The starting design was an 87-residue minibinder that rested its strands against a largely strand-built face of the target, a DUF306 domain-containing protein from Helicobacter.

Target sequence: MKQIILGTILGIAMLLAGCSSKNPNTKEMAQDSIHQTLQSKQEWKIHSFKLNNATEILTFEKEYPFFIGFKEKGVFGTFGCNNFFGSYDLNNDKLKISNTGMTRKMCEPRIMELESKLTENALNNENRVEVLNDGKILIFRNDFYLLIQ

Starting binder sequence: MSVEELVKKLTPVKVYGKMKKKDIKEFEKKARKLAKEILETKEPGTPLTADNITARYYLSKDELRIRFIKQVDGEVLGILEMKAKLE

In silico complex, binder last:
């Protein structure tokens, strides 16, 4: 029924009335779709991130793990060296990760630098999230883009 | 109001990524064309892709938001958001 109402809006001025209505179904649909997608895998491999127009492609790293997972209200993963764990909340396309903890292992300086950039930008922040047409998830804020697959 | 009038009311809120001014203008031009199509053919939250740009729109109490993502060969080149007041 909700989809039918929204579908009829597509070709009619009713779209405008629906856009101004109280109970916009789009918030519930978008959140359900994104949340469902985030939880559809135990772990998301990190494909790449871009920060300040500089791109790091992490699928080339064979010896250090780069992944993030979402389970119930918990977030977890590894950004190269240390394991992290924390909480997340998803409100529409706003992904808020908070209360994070991380192990304190020392690794290769290059990996520690990648970890620092990912930690500073992806954790303990509010980012936007989008499901891309190729099935990847984009997590982004300002000039930080994180692609997971 | 018509979809055409609504598209004219769309104003850019943010462009994510570092793009030259000419490329931003081209992105915005293509985005407005895609906005008309998605509002006519898709429900909120359902994507529509054309010219390496994927659009989705969201409705709230008094606002229409549309996000456009330009992605070529798996790389995100830019993100544009636009909004229009519905009251």
């Amino acid at each position: 029924m909700k989809q039918i109402i929204l579908g009829t809006i597509l070709g009619i001025a009713m779209l405008l009335a629906g856009c101004s209505s109280k109970n916009p179904n789009t918030k519930e649909m978008a959140q359900d779709s994104i949340h469902q997608t985030l939880q559809s895998k135990q772990e998301w491999k990190i494909h790449s991130f871009k920060l300040n127009n500089a791109t790091e492609i992490l699928t080339f790293e064979k010896e250090y793990p780069f992944f993030i997972g979402f389970k119930e209200k918990g977030v977890f993963g590894t950004f190269g060296c240390n394991n992290f764990f924390g909480s997340y909340d998803l409100n529409n396309d706003k992904l808020k990760i908070s209360n994070t903890g991380m192990t304190r292992k020392m690794c290769e300086p290059r990996i520690m630098e990648l970890e620092s950039k990912l930690t500073e930008n992806a954790l303990n922040n509010e980012n936007r999230v989008e499901v891309l047409n190729d099935g990847k998830i984009l997590i982004f804020r300002n000039d930080f883009y994180l692609l997971i697959q | 109001m018509s979809v055409e009038e609504l598209v004219k009311k769309l104003t850019p809120v943010k462009v994510y990524g570092k793009m030259k001014k000419k490329d931003i203008k081209e992105f915005e031009k293509k985005a407005r064309k895609l906005a008309k199509e998605i509002l006519e053919t898709k429900e909120p939250g359902t994507p529509l892709t054309a010219d390496n740009i994927t659009a989705r729109y969201y409705l709230s109490k008094d606002e229409l938001r549309i996000r456009f993502i330009k992605q070529v060969d798996g790389e995100v080149l830019g993100i544009l958001e636009m909004k229009a007041k519905l009251e």

Nothing here was measured experimentally; structures and binding effects alike are computational predictions.

On one side of the interface, binder R56, R65 and R67 met the acidic patch formed by target D93 and E130. On the other, binder Y16, V76 and I79 covered a hydrophobic patch around target L138, F140 and Y145. Each step below changed the best design so far, called the parent, and was judged against it.

## Step 1: R56Y

Binder R56, on strand 3, formed a salt bridge with target E130. With R56Y, the binder was predicted to hold the target more loosely. No reliable pose emerged, but in this setting tyrosine probably failed to make up for the lost charge pair. The change was dropped.

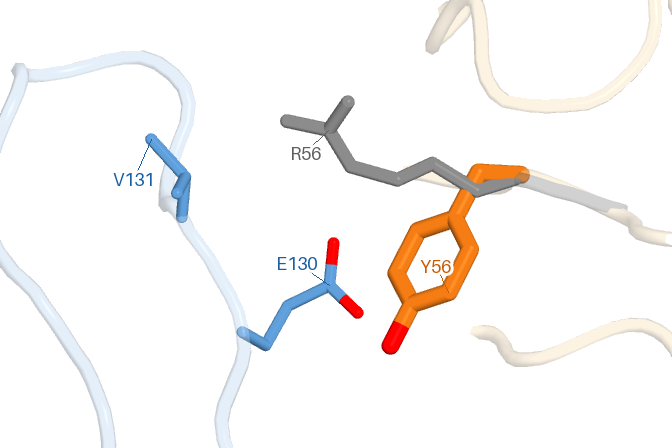
R56Y overlaid on the parent's pose near target E130 and V131, with the old side chain in gray, the new one in orange and target residues in blue. The close-ups each come from a single predicted structure, whose polar contacts are dashed; the text goes by what most predictions agree on, which may be fewer bonds.

## Step 2: L59K

Binder L59, also on strand 3, made a backbone hydrogen bond to target T26. The computed call for L59K was that binding went up, and this variant became the parent. K59 had no lasting partner. The binder shifted, losing the contacts of its I69, Q71 and I79 with target L132, D134 and L138, respectively. These contacts do not explain the gain.

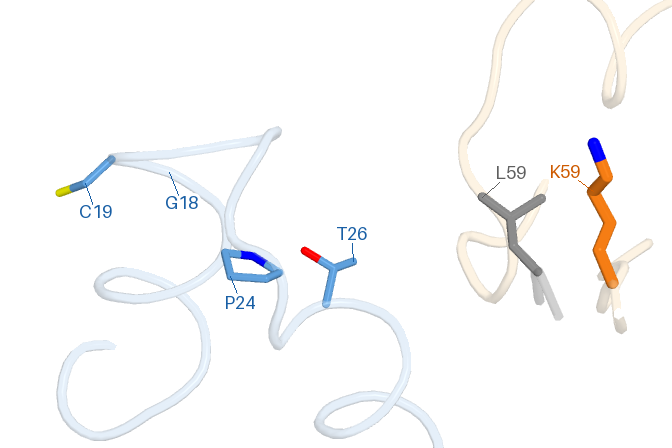
L59K with target G18, C19, P24 and T26.

## Step 3: R56L

In the new parent, binder R56 paired with target E130 and hydrogen-bonded to the backbone of target V131. Predicted binding after R56L was far worse than the parent's. The variant could not be placed with confidence; a likely cause is that a leucine side chain can supply neither interaction.

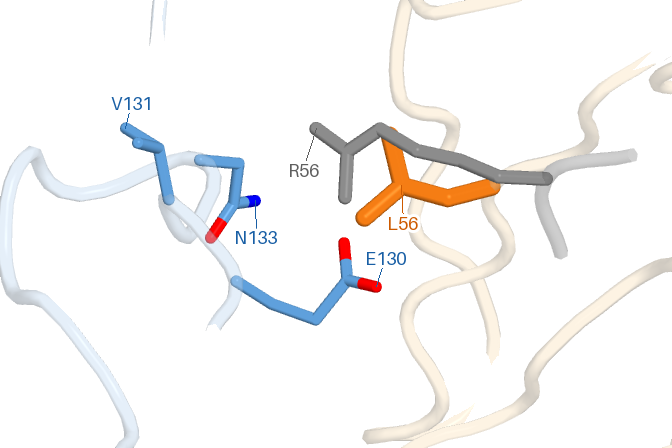
R56L beside target E130, V131 and N133.

## Step 4: E75R

Binder E75, on strand 5, formed a salt bridge with target K50. Following E75R, modelled binding was reduced. The pose was uncertain, but reversing the charge presumably replaced attraction to the lysine with repulsion.

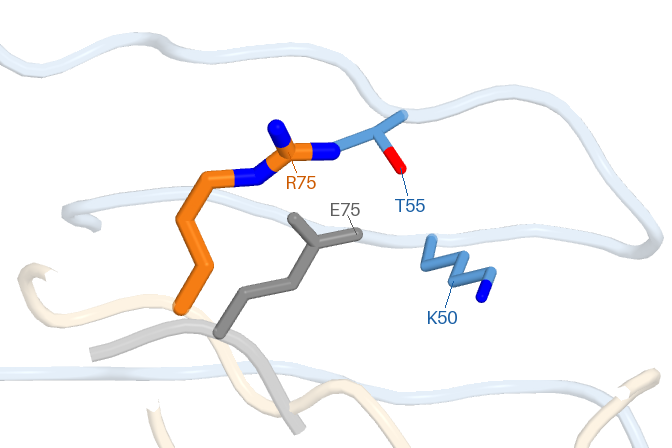
E75R beside target K50 and T55.

## Step 5: K18I, R56F and Y58L

Binder loop residue K18 leaned on target N53, R56 engaged target E130 and V131, and Y58 grazed the same glutamate. The short version for K18I, R56F and Y58L together was that much worse binding was expected. No dependable pose remained. Losing the arginine may have contributed, although the effects cannot be separated.

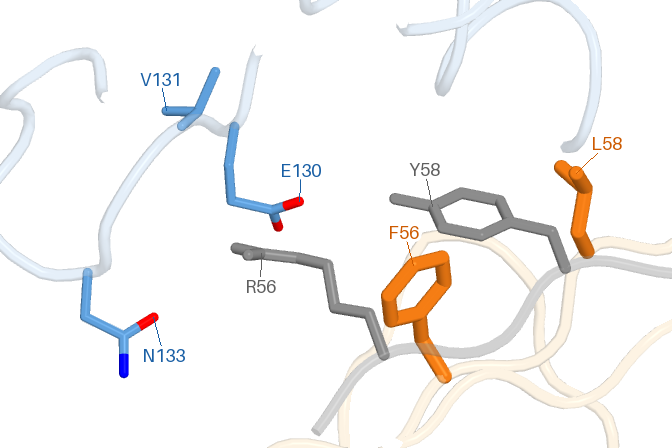
R56F and Y58L overlaid on the parent's pose near target E130, V131 and N133.

## Step 6: I79K

Binder I79, on strand 5, sat against the rings of target F140 and Y145. I79K made predicted binding much weaker. The binder found no clear seat, plausibly because burying a charge in a hydrophobic patch strips away its water without offering a partner.

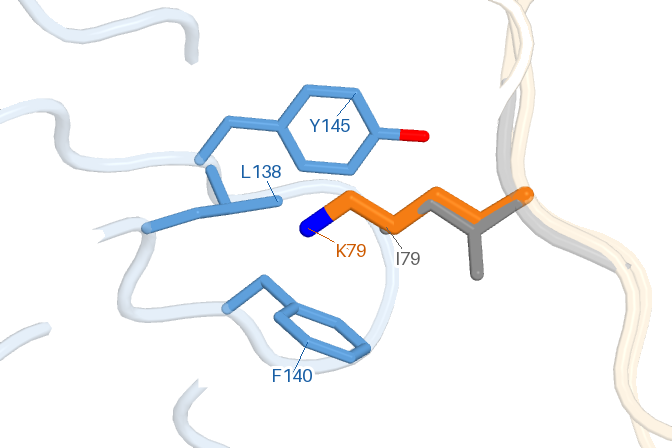
I79K overlaid on the parent's pose near target L138, F140 and Y145.

## Step 7: I79E

I79E put a negative charge in place of the same isoleucine, facing target F140 and Y145. This binder was predicted to hold the target far more loosely, and its placement was unresolved. Since both charges fared badly, the position probably needed a nonpolar side chain.

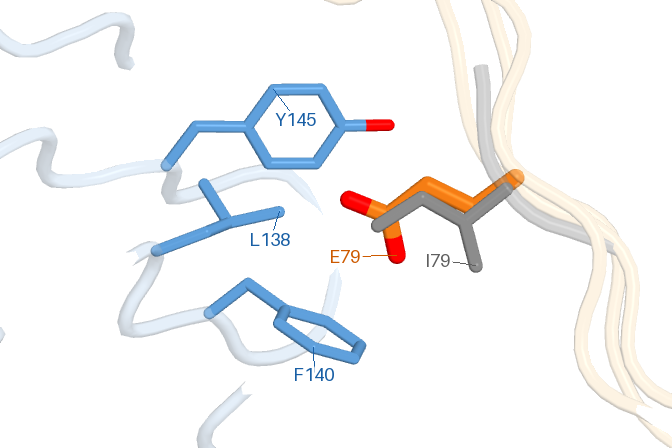
I79E overlaid on the parent's pose near target L138, F140 and Y145.

## Step 8: Y16E

Binder Y16, on strand 1, lay against target F140, N142 and Y145, with a backbone hydrogen bond to the last. The computed call for Y16E was that binding went sharply down. No convincing pose survived. Glutamate retains the backbone groups, so the missing ring or the added charge was the likelier cause.

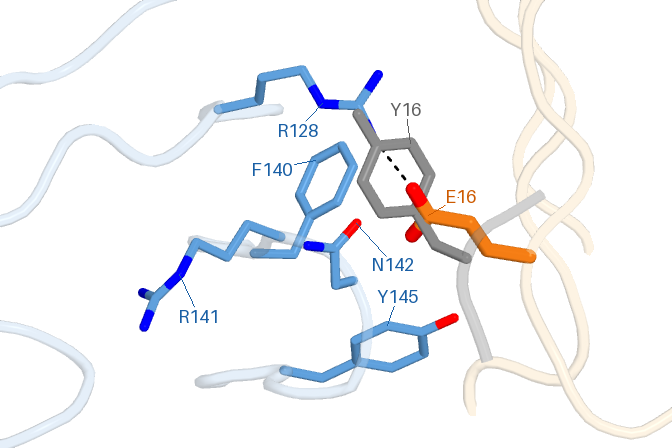
Y16E among target R128, F140, R141, N142 and Y145.

## Step 9: T54S, R67P and L77V

Binder T54 hydrogen-bonded to target N133, and L77 brushed target K50. Binder R67, on strand 4, bridged target D93 and E130 while resting on F140. Predicted binding after T54S, R67P and L77V was far worse than the parent's, with no trustworthy pose. Proline is a reasonable suspect, since it removes the charge and disrupts strand hydrogen bonding, but it was not tried alone.

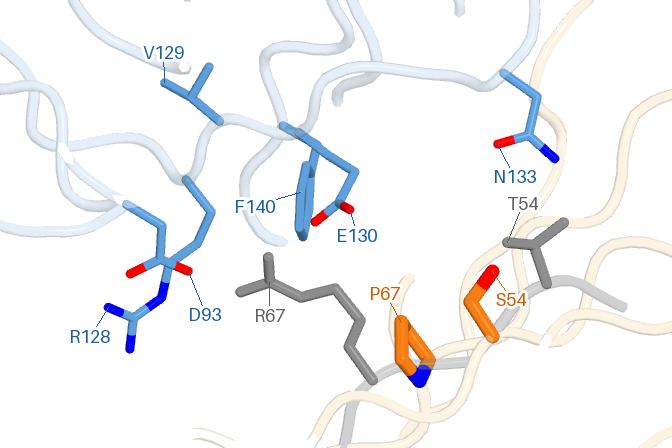
R67P and T54S overlaid on the parent's pose near target D93, E130, N133 and F140.

## Step 10: R67F

Besides engaging target D93, E130 and F140, binder R67 lay near the like charge of target R128. Following R67F, modelled binding was greatly reduced. The pose was unreliable, but the result suggests that the salt bridges outweighed any benefit from aromatic packing or relieved repulsion.

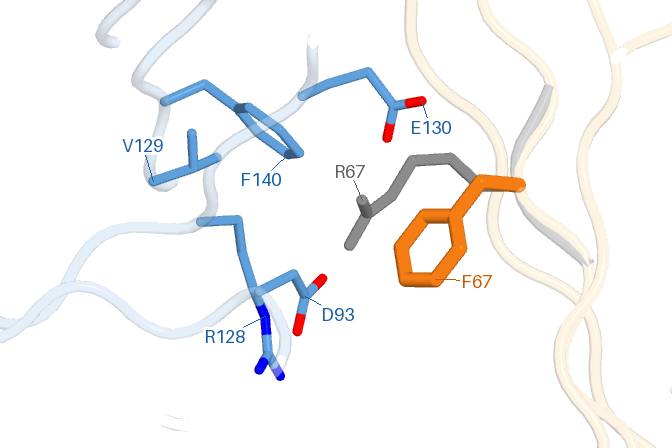
R67F overlaid on the parent's pose near target D93, R128, E130 and F140.

## Step 11: K18E

Binder K18 rested on target N53 from its loop. In short, K18E was expected to bind worse. No firm placement emerged. Repulsion from nearby target D143 is one possibility, although the old contact does not settle the cause.

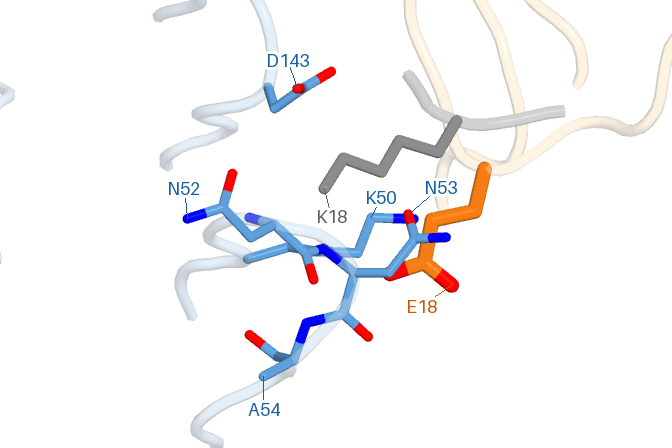
K18E overlaid on the parent's pose near target K50, N52, N53 and D143.

## Step 12: Y16A, E75P and I79R

Binder Y16 and I79 shared target F140 and Y145, while binder E75 paired with target K50. Together, Y16A, E75P and I79R made predicted binding much weaker and left the pose undefined. The lost ring, the proline in a strand and the charge facing a hydrophobic patch could each have contributed.

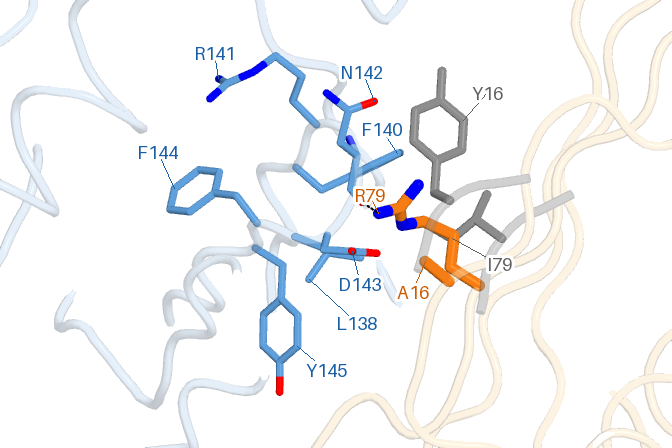
Y16A and I79R with target L138, F140, N142 and Y145.

## Step 13: Q71H

Binder Q71, on strand 4, only skimmed target L132 and D134. With Q71H, the binder was predicted to hold the target far more loosely. It had no credible pose, and such light contacts do not account for so large a loss. The parent still carried only L59K.

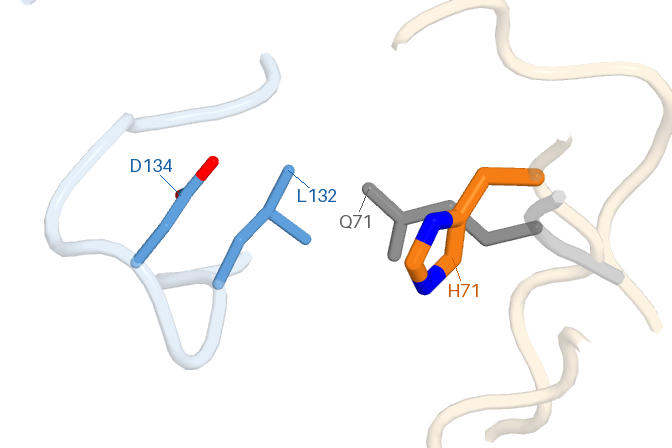
Q71H beside target L132 and D134.

## Step 14: Y58R

Binder Y58, on strand 3, made glancing contact with target E130. The computed call for Y58R was that binding went sharply up, and the change was carried forward.

R58 sat near target R128, a pairing that should repel. Elsewhere, binder I79 regained target L138, binder R65 was no longer close to target R128, and binder G17 lost a backbone hydrogen bond to target Y145. Better packing or extra positive charge near the acidic patch may have helped, but the new arginine's own contact does not explain the gain.

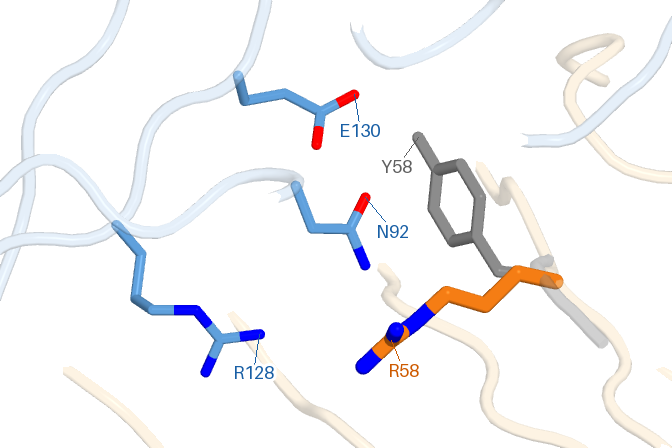
Y58R with target N92, R128 and E130.

## Step 15: R56Y

In the parent carrying L59K and Y58R, binder R56 still formed its salt bridge with target E130. Predicted binding after R56Y was far worse than the parent's. The pose became doubtful, suggesting that the added R58 was not by itself enough to cover the loss.

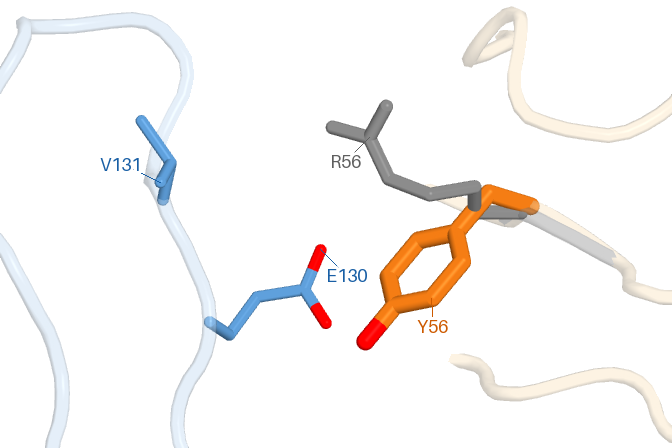
R56Y overlaid on the parent's pose near target E130 and V131.

## Step 16: S60Y, R67N and I79K

Binder loop residue S60 had no regular partner, R67 engaged target D93, E130 and F140, and I79 covered target L138, F140 and Y145. Following S60Y, R67N and I79K, modelled binding was greatly reduced, with no settled pose. I79K alone had been costly in an earlier parent, as had replacing R67, so little can be inferred about S60Y.

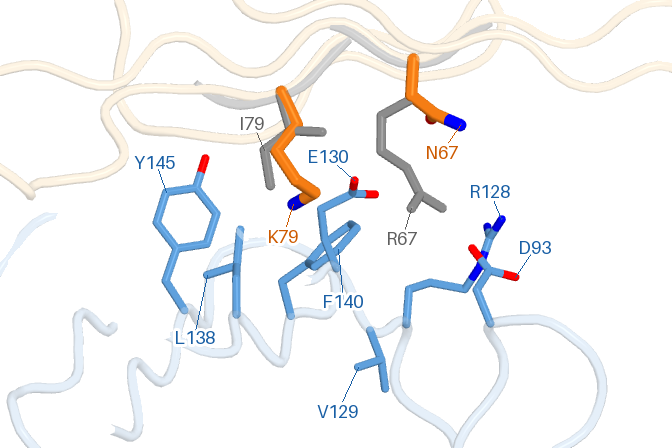
R67N and I79K overlaid on the parent's pose near target D93, E130, L138, F140 and Y145.

## Step 17: I69K, E75D and E81G

Binder I69 lay against target E130, E75 paired with target K50, and E81 paired with target R128 while close to target D93. The short version for I69K, E75D and E81G was that much worse binding was expected. The new contacts could not be read reliably. Aspartate's shorter reach, glycine's flexibility and missing charge, or the lost isoleucine packing might each have mattered.

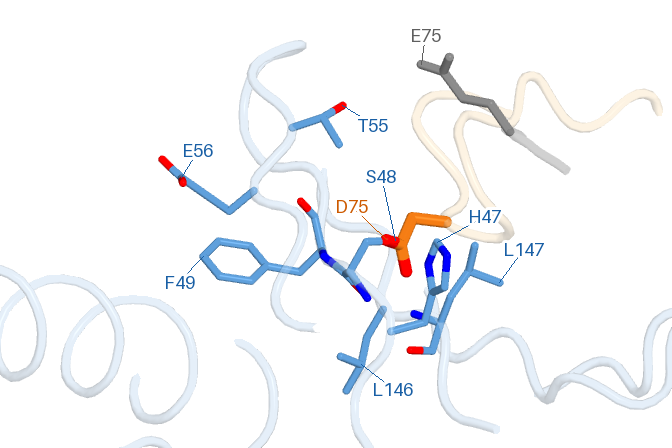
E75D overlaid on the parent's pose near target H47, S48, F49, T55 and L147.

## Step 18: K18P

In this parent, binder K18 rested against target D143. K18P made predicted binding weaker and was not kept. P18 touched target N53 instead. Binder K14 and V76 gained packing against target N142 and L147, respectively, and binder G17 traded its backbone hydrogen bond with target N142 for one with Y145. The salt bridge from binder E75 to target K50 disappeared, perhaps costing more than the new packing returned.

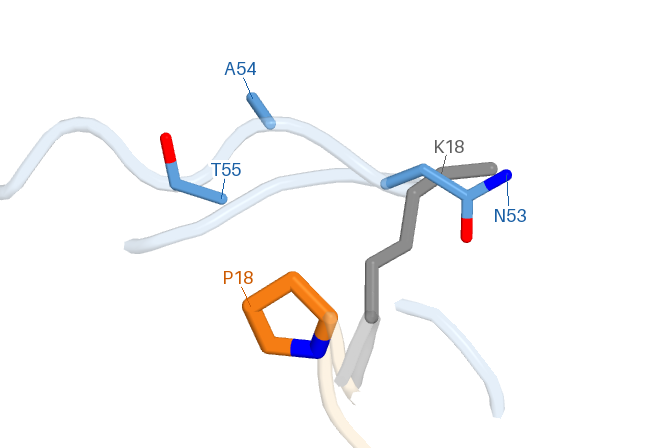
K18P near target N53, A54 and T55, with the parent overlaid on the new pose.

## Step 19: P44F, R56Y and L77N

Binder loop residue P44 had no persistent contact, R56 paired with target E130, and L77 lightly touched target K50 and Y145. With P44F, R56Y and L77N, the binder was predicted to hold the target more tightly, and all three were kept.

The pose shifted. Y56 lay against target E130 and L132 and hydrogen-bonded to the backbone of target N133, while binder R58 left target R128 and took over the salt bridge to E130. Binder P47 replaced binder T49 as a partner of target N133, binder I79 lost target L138, and binder R65 again approached target R128.

The handover of the salt bridge may explain why tyrosine now fitted. Neither F44 nor N77 held a steady contact, yet R56Y alone had fared badly in this same parent, so one or both presumably helped indirectly.

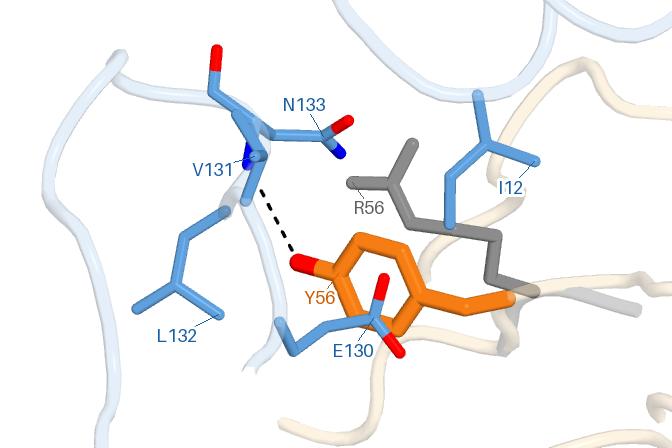
R56Y near target E130, V131, L132 and N133, with the parent overlaid on the new pose.

## The resulting design

The best design carried P44F, R56Y, Y58R, L59K and L77N. It was predicted to bind far better than the starting design, and its interface was modelled with confidence.

Final binder sequence: MSVEELVKKLTPVKVYGKMKKKDIKEFEKKARKLAKEILETKEFGTPLTADNITAYYRKSKDELRIRFIKQVDGEVNGILEMKAKLE

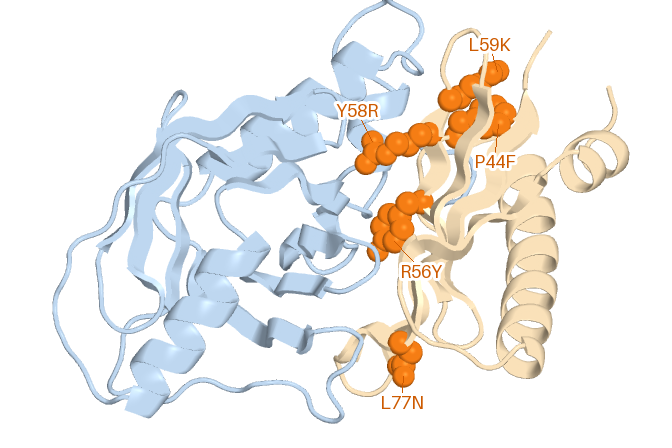
The whole final complex, with the target in pale blue, the binder in pale orange and the side chains that differ from the start as orange spheres.

## What the target wants

At the acidic patch, the predictions favored arginine at binder position 67, reaching target D93 and E130, and another arginine paired with E130. Position 56 first supplied that partner, and position 58 did so in the final pose. Tyrosine at 56 was favored only in the design that also carried R58, F44 and N77. Binder glutamates at 75 and 81 complemented target K50 and R128, although E81 was never changed alone.

At the hydrophobic patch around target F140 and Y145, the predictions favored an aromatic ring at binder position 16 and a nonpolar side chain at 79, with binder V76 and I69 adding packing nearby. They argued against either charge at 79, glutamate at 16, charge reversal at 75 and replacing R67. They also preferred keeping binder K18 and Q71, for less clear reasons, and disfavored removing R56 unless another arginine took over its salt bridge.